# Nanobody design against an ArnR1-like winged helix-turn-helix protein

The target was an ArnR1-like winged helix-turn-helix domain-containing protein from a Thermoproteota archaeon.

Target sequence: MRRKYRSQASIILDVLEAMNRDVRITEIMTKANLPYDRLKEILNHLLEKKLVEARKLGDSPLYSITLEGMKVRNELRKLRRLFDELGLTL

Starting nanobody, numbered sequentially: QVQLVESGGGLVQPGGSLRLSCAASGSLFYLFSYGWYRQAPGKQRELVAHINFAGRTNYADSVKGRFTISRDNAKNTVYLQMNSLKPEDTAVYYCNESVNDEPLLDGGDDGGGLSWGQGTQVTVSS

Here is the predicted structure of the unmutated complex.
Amino acid sequence: MRRKYRSQASIILDVLEAMNRDVRITEIMTKANLPYDRLKEILNHLLEKKLVEARKLGDSPLYSITLEGMKVRNELRKLRRLFDELGLTL
Amino acid sequence: QVQLVESGGGLVQPGGSLRLSCAASGSLFYLFSYGWYRQAPGKQRELVAHINFAGRTNYADSVKGRFTISRDNAKNTVYLQMNSLKPEDTAVYYCNESVNDEPLLDGGDDGGGLSWGQGTQVTVSS
Repeated sequence: MRRKYRSQASIILDVLEAMNRDVRITEIMTKANLPYDRLKEILNHLLEKKLVEARKLGDSPLYSITLEGMKVRNELRKLRRLFDELGLTL
Repeated sequence: QVQLVESGGGLVQPGGSLRLSCAASGSLFYLFSYGWYRQAPGKQRELVAHINFAGRTNYADSVKGRFTISRDNAKNTVYLQMNSLKPEDTAVYYCNESVNDEPLLDGGDDGGGLSWGQGTQVTVSS
């Protein structure tokens, strides 16, 4: 096995799974097990693709999954299930 | 399963240019990484260029400054612009789709590769 770490698809799925509604970045870091710089890069692209949205509450941004993000999360869940059925890790 | 179709190969003189295209048929194109690999006769397949979902690129030392990988998420297509071509660039070029954001240096199967194309021939000769 050459890969010691999660695939990028698995990481994106873990990030989307951490996003019920109005979640702080530190909470996403913990739930998705990601350092700040890596998570910020991922979040910026998810925001650009409108899979995630941010709103301000006081001084801190809060992140929520969008309807389109939920569709993508479901497709990634199916992909993870397919890999599991094939004996592979996503 | 995504299908990958490479195109744009051909015969070109040294110093010339070619642009390869890799068309992907998946709905999650914008979430995957793509790489161009090449294999000359009698040699192992090697990484040429790689682009992750965020647009971060990686290049083999032998092509840096001459080749550029890019992606168009609206057209589900990855490109390899090859300039200043040399006879040493002669090979079959393959497109790869992967769930991983780091490239495979030796072109081997790391369990994260989803699909490979059939290849397109590039021949650089006088």

All structures and binding outcomes here were computed, not measured.

## Y30K/G111E

This variant changed Y30 in CDR1 and G111 in CDR3, whose contacts were unknown because the starting nanobody could not be placed reliably. Predicted binding was stronger, and the variant became the parent sequence. K30 lay against target K49, and E111 against target L88. Their aliphatic stems may have supplied useful contact, though neither change was isolated.

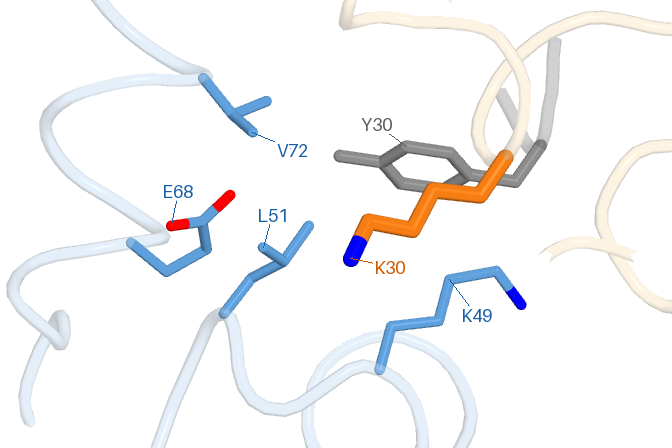
Y30K near target K49, L51, E68 and V72, with the old side chain gray, the new orange and target residues blue. The close-ups each come from a single predicted structure, whose polar contacts are dashed; the text follows the consensus of the predictions, so the two can differ.

## L31E/R56F

In the parent sequence, L31 touched target I12 and L51, while R56 in CDR2 formed a salt bridge with target E41. Predicted binding became much weaker, with no dependable binding mode. Burying a charge among hydrophobic side chains was a plausible cause, although R56 changed too.

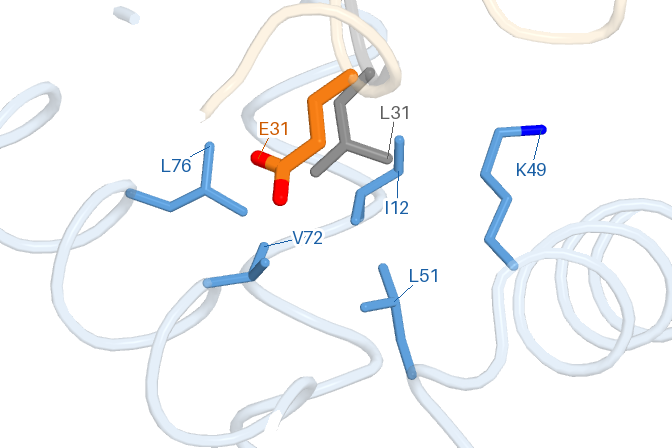
L31E overlaid on the parent's pose, near target I12, L51 and V72.

## F53Y/G112Y

F53 in CDR2 contacted target Q8, I12 and H45 and made a backbone hydrogen bond to K49; G112 had no lasting contact. The pair was predicted to be very harmful, leaving the nanobody's placement uncertain. The hydroxyl at 53 may have been hard to bury, or bulk at 112 may have disturbed CDR3.

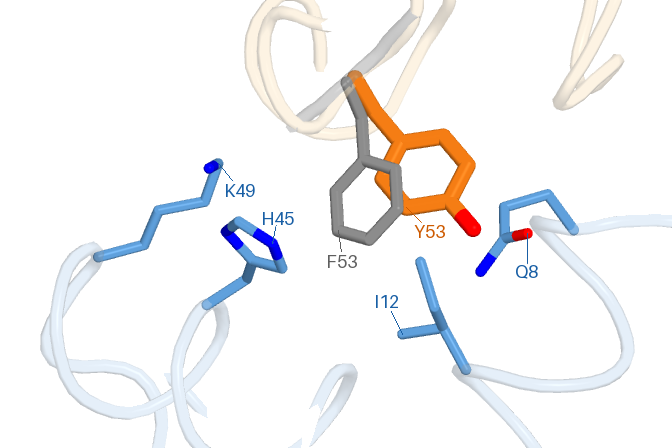
F53Y overlaid on the parent's pose, near target Q8, I12, H45 and K49.

## L31Y/L114Q

Both leucines met hydrophobic target residues: L31 touched I12 and L51, and L114 in CDR3 touched F83. Replacing them greatly weakened predicted binding, and no reliable complex emerged. Tyrosine may have been too large for its site, and glutamine too polar.

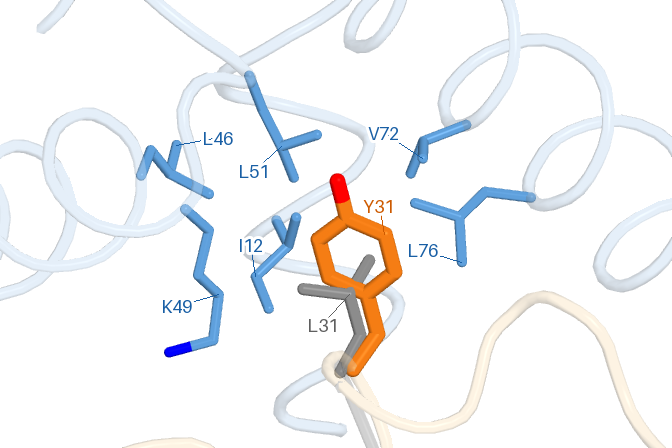
L31Y overlaid on the parent's pose, near target I12, L46, L51 and V72.

## G55D/G113Y

Neither G55 in CDR2 nor G113 in CDR3 touched the target consistently. The changes were predicted to be helpful and joined the parent sequence. The new residues made no lasting contact either, so contacts did not explain the gain. Replacing glycines may have steadied the loops.

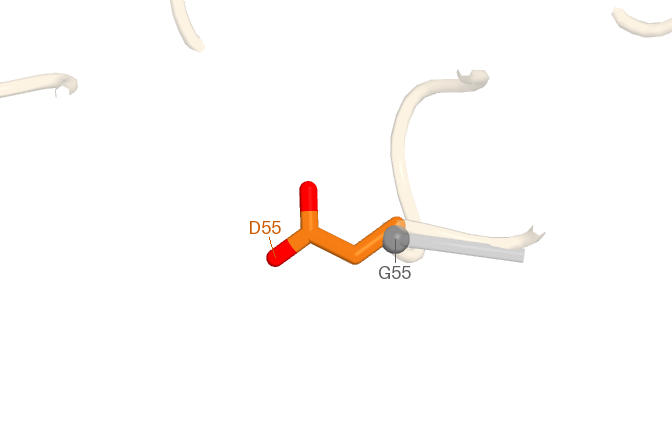
G55D, with no target residue close enough to be drawn.

## R56G

This change removed the side chain that paired with target E41. It was predicted to be harmless but offered no advantage, so R56 stayed. G56 lost contact with the target, while binder K30 gained a backbone hydrogen bond to target K49. The salt bridge apparently contributed little.

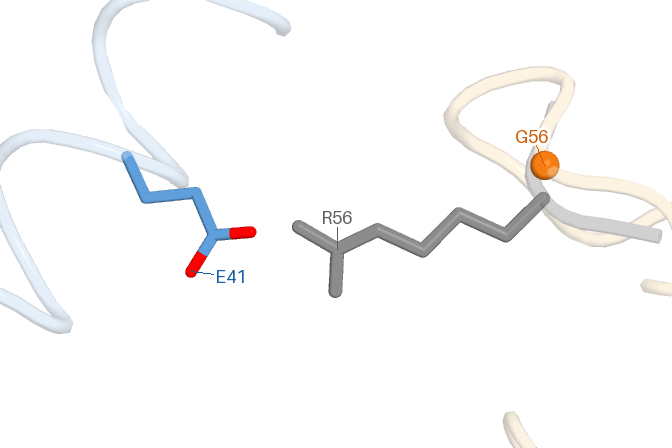
R56G beside target E41.

## A54Y

The small A54 in CDR2 rested against target H45. With tyrosine there, predicted binding was much stronger, and the change entered the parent sequence. Y54 hydrogen-bonded to target Q8 and lay against Q8, E41, I42 and H45. Its ring and hydroxyl probably suited a partly polar surface that alanine had left uncovered. Binder L31 also traded target L51 for L76, and F53 lost contact with target Q8.

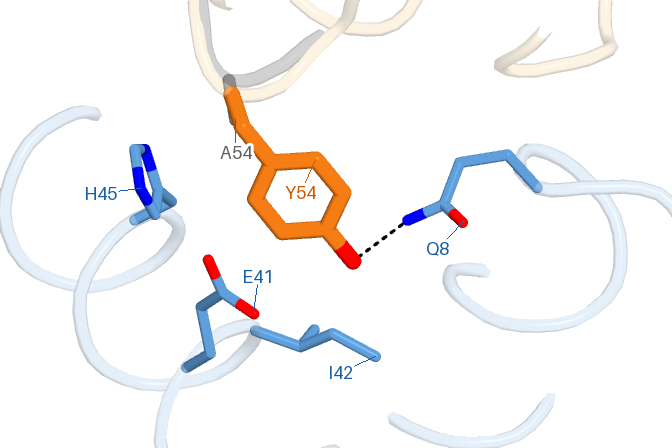
A54Y among target Q8, E41, I42 and H45.

## L28I/Y54S

L28 in CDR1 touched target V72, E75 and L76, while Y54 spanned target Q8, E41, I42 and H45. Predicted binding fell sharply. I28 kept the same partners, but S54 only grazed E41 and H45, making the missing ring the likelier cause.

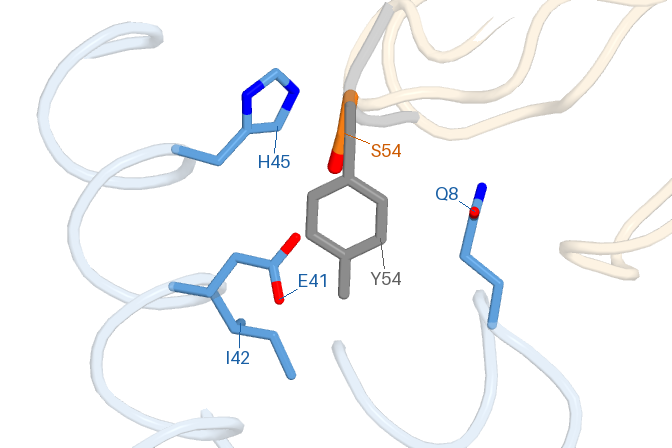
Y54S among target Q8, E41, I42 and H45.

## Y54A/E111G

This variant restored two starting residues, replacing Y54, with its hydrogen bond to target Q8, and E111, which touched target L88. Together they were predicted to be very harmful. A54 reached only H45, and G111 merely brushed target F83. Undoing the earlier gain at 54 probably explained much of the loss.

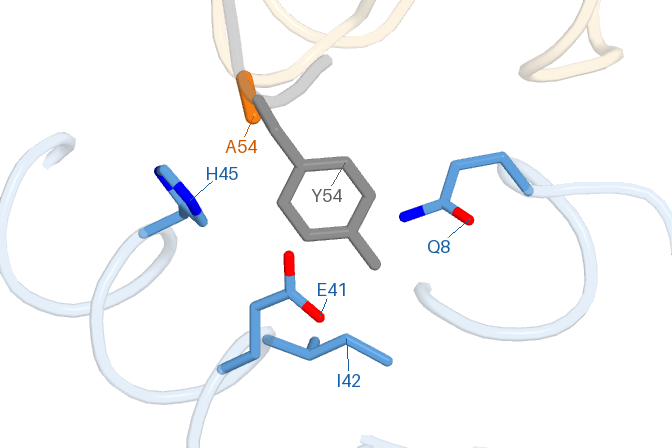
Y54A among target Q8, E41, I42 and H45.

## F53V

F53 now sat against target I12, H45, L46 and K49. Valine alone made predicted binding far weaker, and the complex could no longer be modelled with confidence. Hydrophobicity was apparently insufficient without the ring's reach and shape.

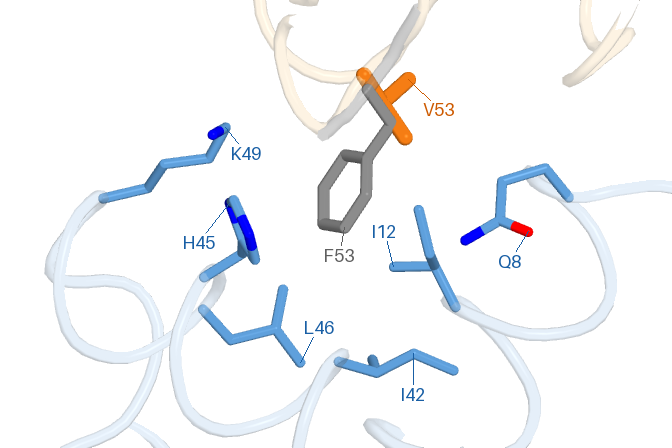
F53V overlaid on the parent's pose, near target I12, H45, L46 and K49.

## N100A/L114V

In CDR3, N100 lightly touched target S7 and Q8, and L114 rested on target F83. Predicted binding was much weaker. A100 still grazed Q8, but V114 lost its contact, and binder Y113 met F83 instead. Binder K30 and V99 also lost contact with target L51 and S7, respectively. Valine may have been too short, though N100 could also have supported the loop.

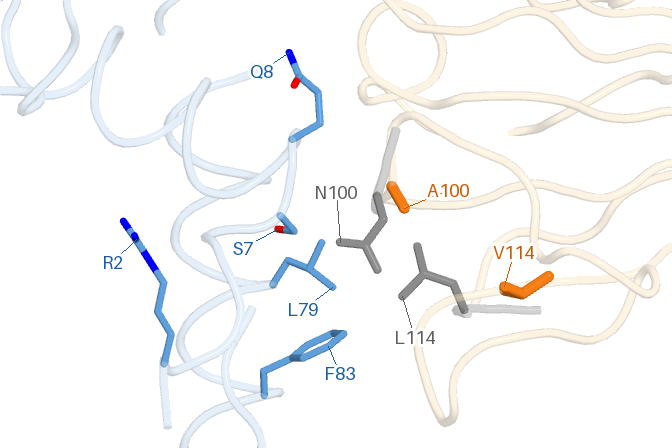
N100A/L114V near target S7, Q8, L79 and F83.

## F53R/R56K

These changes replaced the ring against target I12, H45, L46 and K49 and the arginine paired with target E41. They were predicted to be very harmful, and the nanobody had no trustworthy placement. Since R56 had been dispensable, the likelier problem was a charge in F53's largely hydrophobic site.

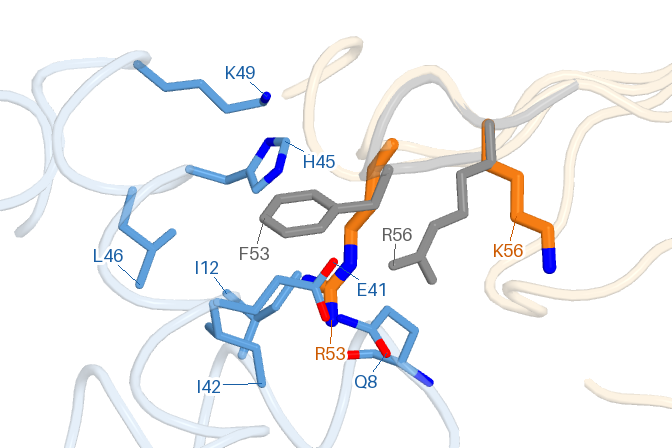
F53R/R56K overlaid on the parent's pose, near target I12, E41, H45 and L46.

## Y54S/P103G

Y54 covered target Q8, E41, I42 and H45, whereas P103 in CDR3 had no persistent contact. A large drop in predicted binding followed. S54 touched only H45, and G103 remained out of contact. CDR1 contacts shifted: L28 and L31 left target L76, while L31 and S33 hydrogen-bonded to target Q8. Those bonds apparently could not make up for the lost ring or any added CDR3 flexibility.

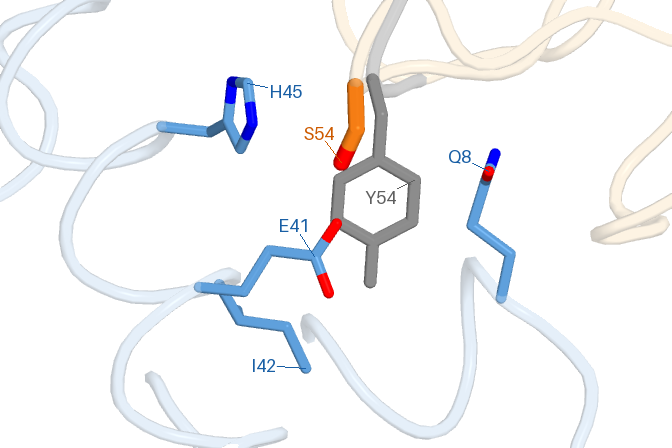
Y54S among target Q8, E41, I42 and H45.

## Y54S/L104F

Here Y54, hydrogen-bonded to target Q8, changed together with L104, which skimmed target R2. Predicted binding was far weaker. S54 touched and hydrogen-bonded to target H45, while F104 made no lasting contact. A hydroxyl alone seemed a poor substitute for tyrosine's broad coverage.

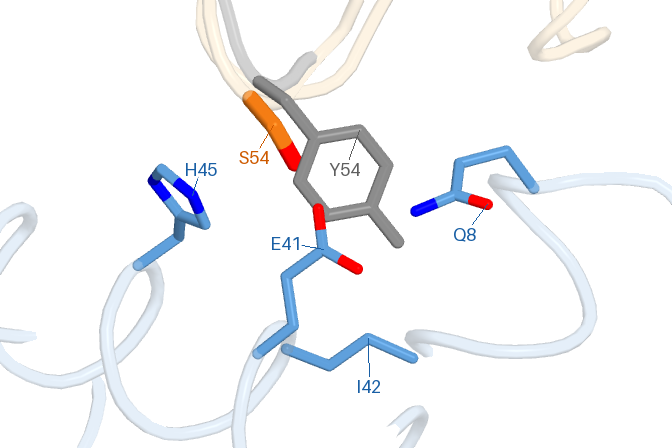
Y54S beside target Q8, E41, I42 and H45.

## K30L/Y54K

K30 lay along target K49 and L51, and Y54 occupied the site between target Q8 and H45. The combination was predicted to be very harmful. L30 only brushed K49. K54 touched H45 and formed a salt bridge with E41 but missed Q8 and I42, and binder F53 lost target L46. The charge pair apparently did not offset the contacts lost across both loops.

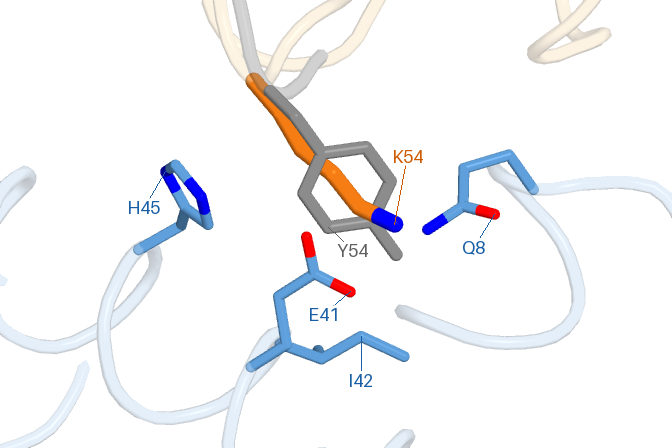
Y54K among target Q8, E41, I42 and H45.

## F32Y

F32 in CDR1 rested against target L79. Adding a hydroxyl made predicted binding much weaker and left no convincing binding mode. This hydrophobic site probably lacked either room or a hydrogen-bond partner for it.

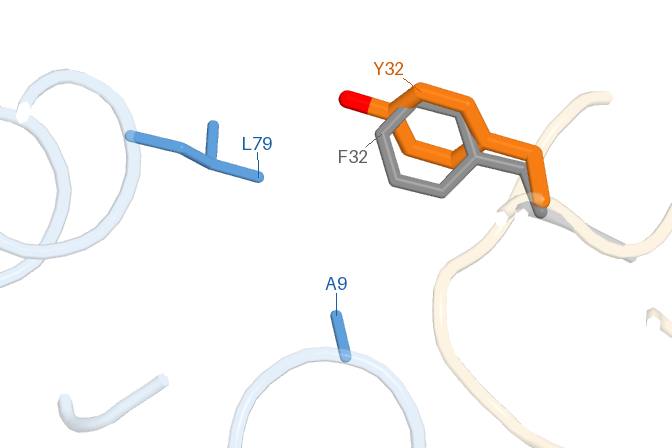
F32Y overlaid on the parent's pose, near target A9 and L79.

## R56K

This change kept the positive charge at the position paired with target E41. Predicted binding was essentially unchanged, and the parent sequence was retained. K56 made no stable contact, while binder F53 regained target Q8. As with glycine, the salt bridge appeared dispensable.

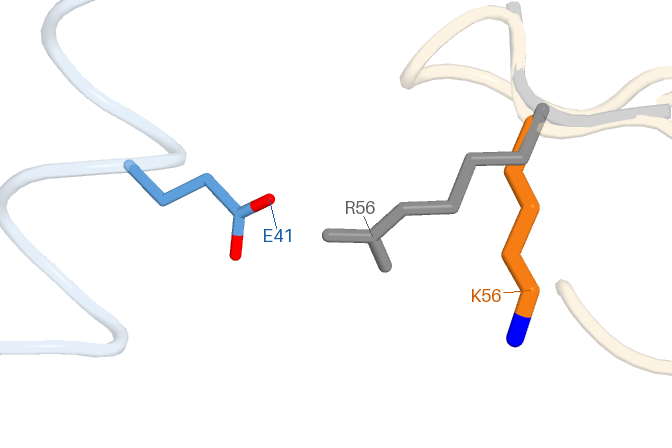
R56K beside target E41.

## L31I/Y54P

L31 touched target I12, V72 and L76, and Y54 contacted target Q8, E41, I42 and H45. Predicted binding was weaker. I31 kept I12 and V72 but exchanged L76 for A9, while P54 reached only H45. Binder R71 also sat near the like-charged target K49. Reduced coverage at 54 probably contributed, possibly along with this repulsion.

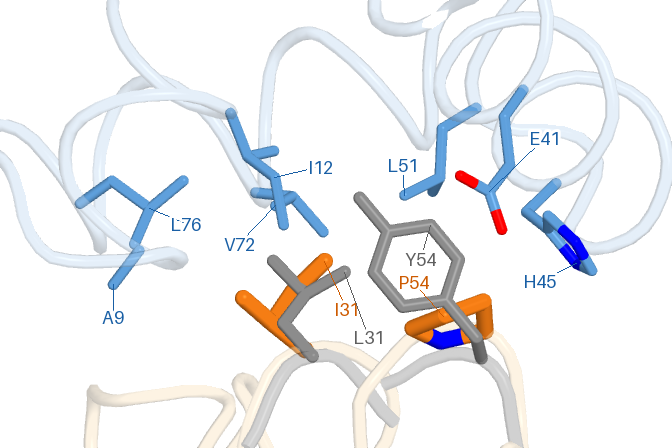
L31I/Y54P near target A9, I12, E41, H45, V72 and L76.

## The resulting design

The best design carried Y30K/A54Y/G55D/G111E/G113Y. Its predicted binding was much stronger than the starting nanobody's, and its interface was modelled with confidence.

Final sequence: QVQLVESGGGLVQPGGSLRLSCAASGSLFKLFSYGWYRQAPGKQRELVAHINFYDRTNYADSVKGRFTISRDNAKNTVYLQMNSLKPEDTAVYYCNESVNDEPLLDGGDDEGYLSWGQGTQVTVSS

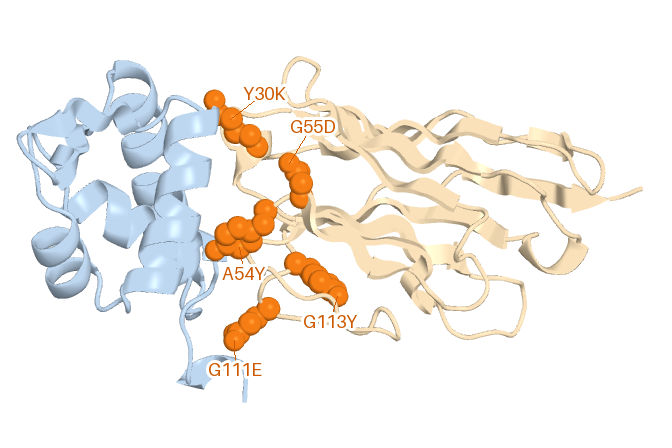
The final complex, with the target pale blue, the binder pale orange and side chains that differ from the start as orange spheres.

## What the predictions favored

The clearest preferences came from single changes. The predictions favored F53 against target I12, H45, L46 and K49, Y54 across target Q8, E41, I42 and H45, and F32 against target L79. They argued against shrinking 53 or adding a hydroxyl at 32. Every variant that replaced Y54 with a small or charged residue also had weaker predicted binding, although each carried another change.

Aliphatic contacts surrounded these rings: binder L28 and L31 covered the target surface around I12, V72 and L76, and L114 met target F83. Paired changes suggested keeping leucine at 31 and 114 and avoiding charge at 31 or 53. K30/E111 and D55/Y113 were favored as pairs, the latter without lasting contacts.

In CDR3, V99 touched target S7, A9 and L90 and made backbone hydrogen bonds with Q8 and A9, D101 touched target Q8, and D110 paired with target R2; none was varied. R56 could lose its salt bridge at little predicted cost. Overall, the predictions favored closely fitted aromatic and aliphatic side chains, with polar groups placed where the target offered a partner.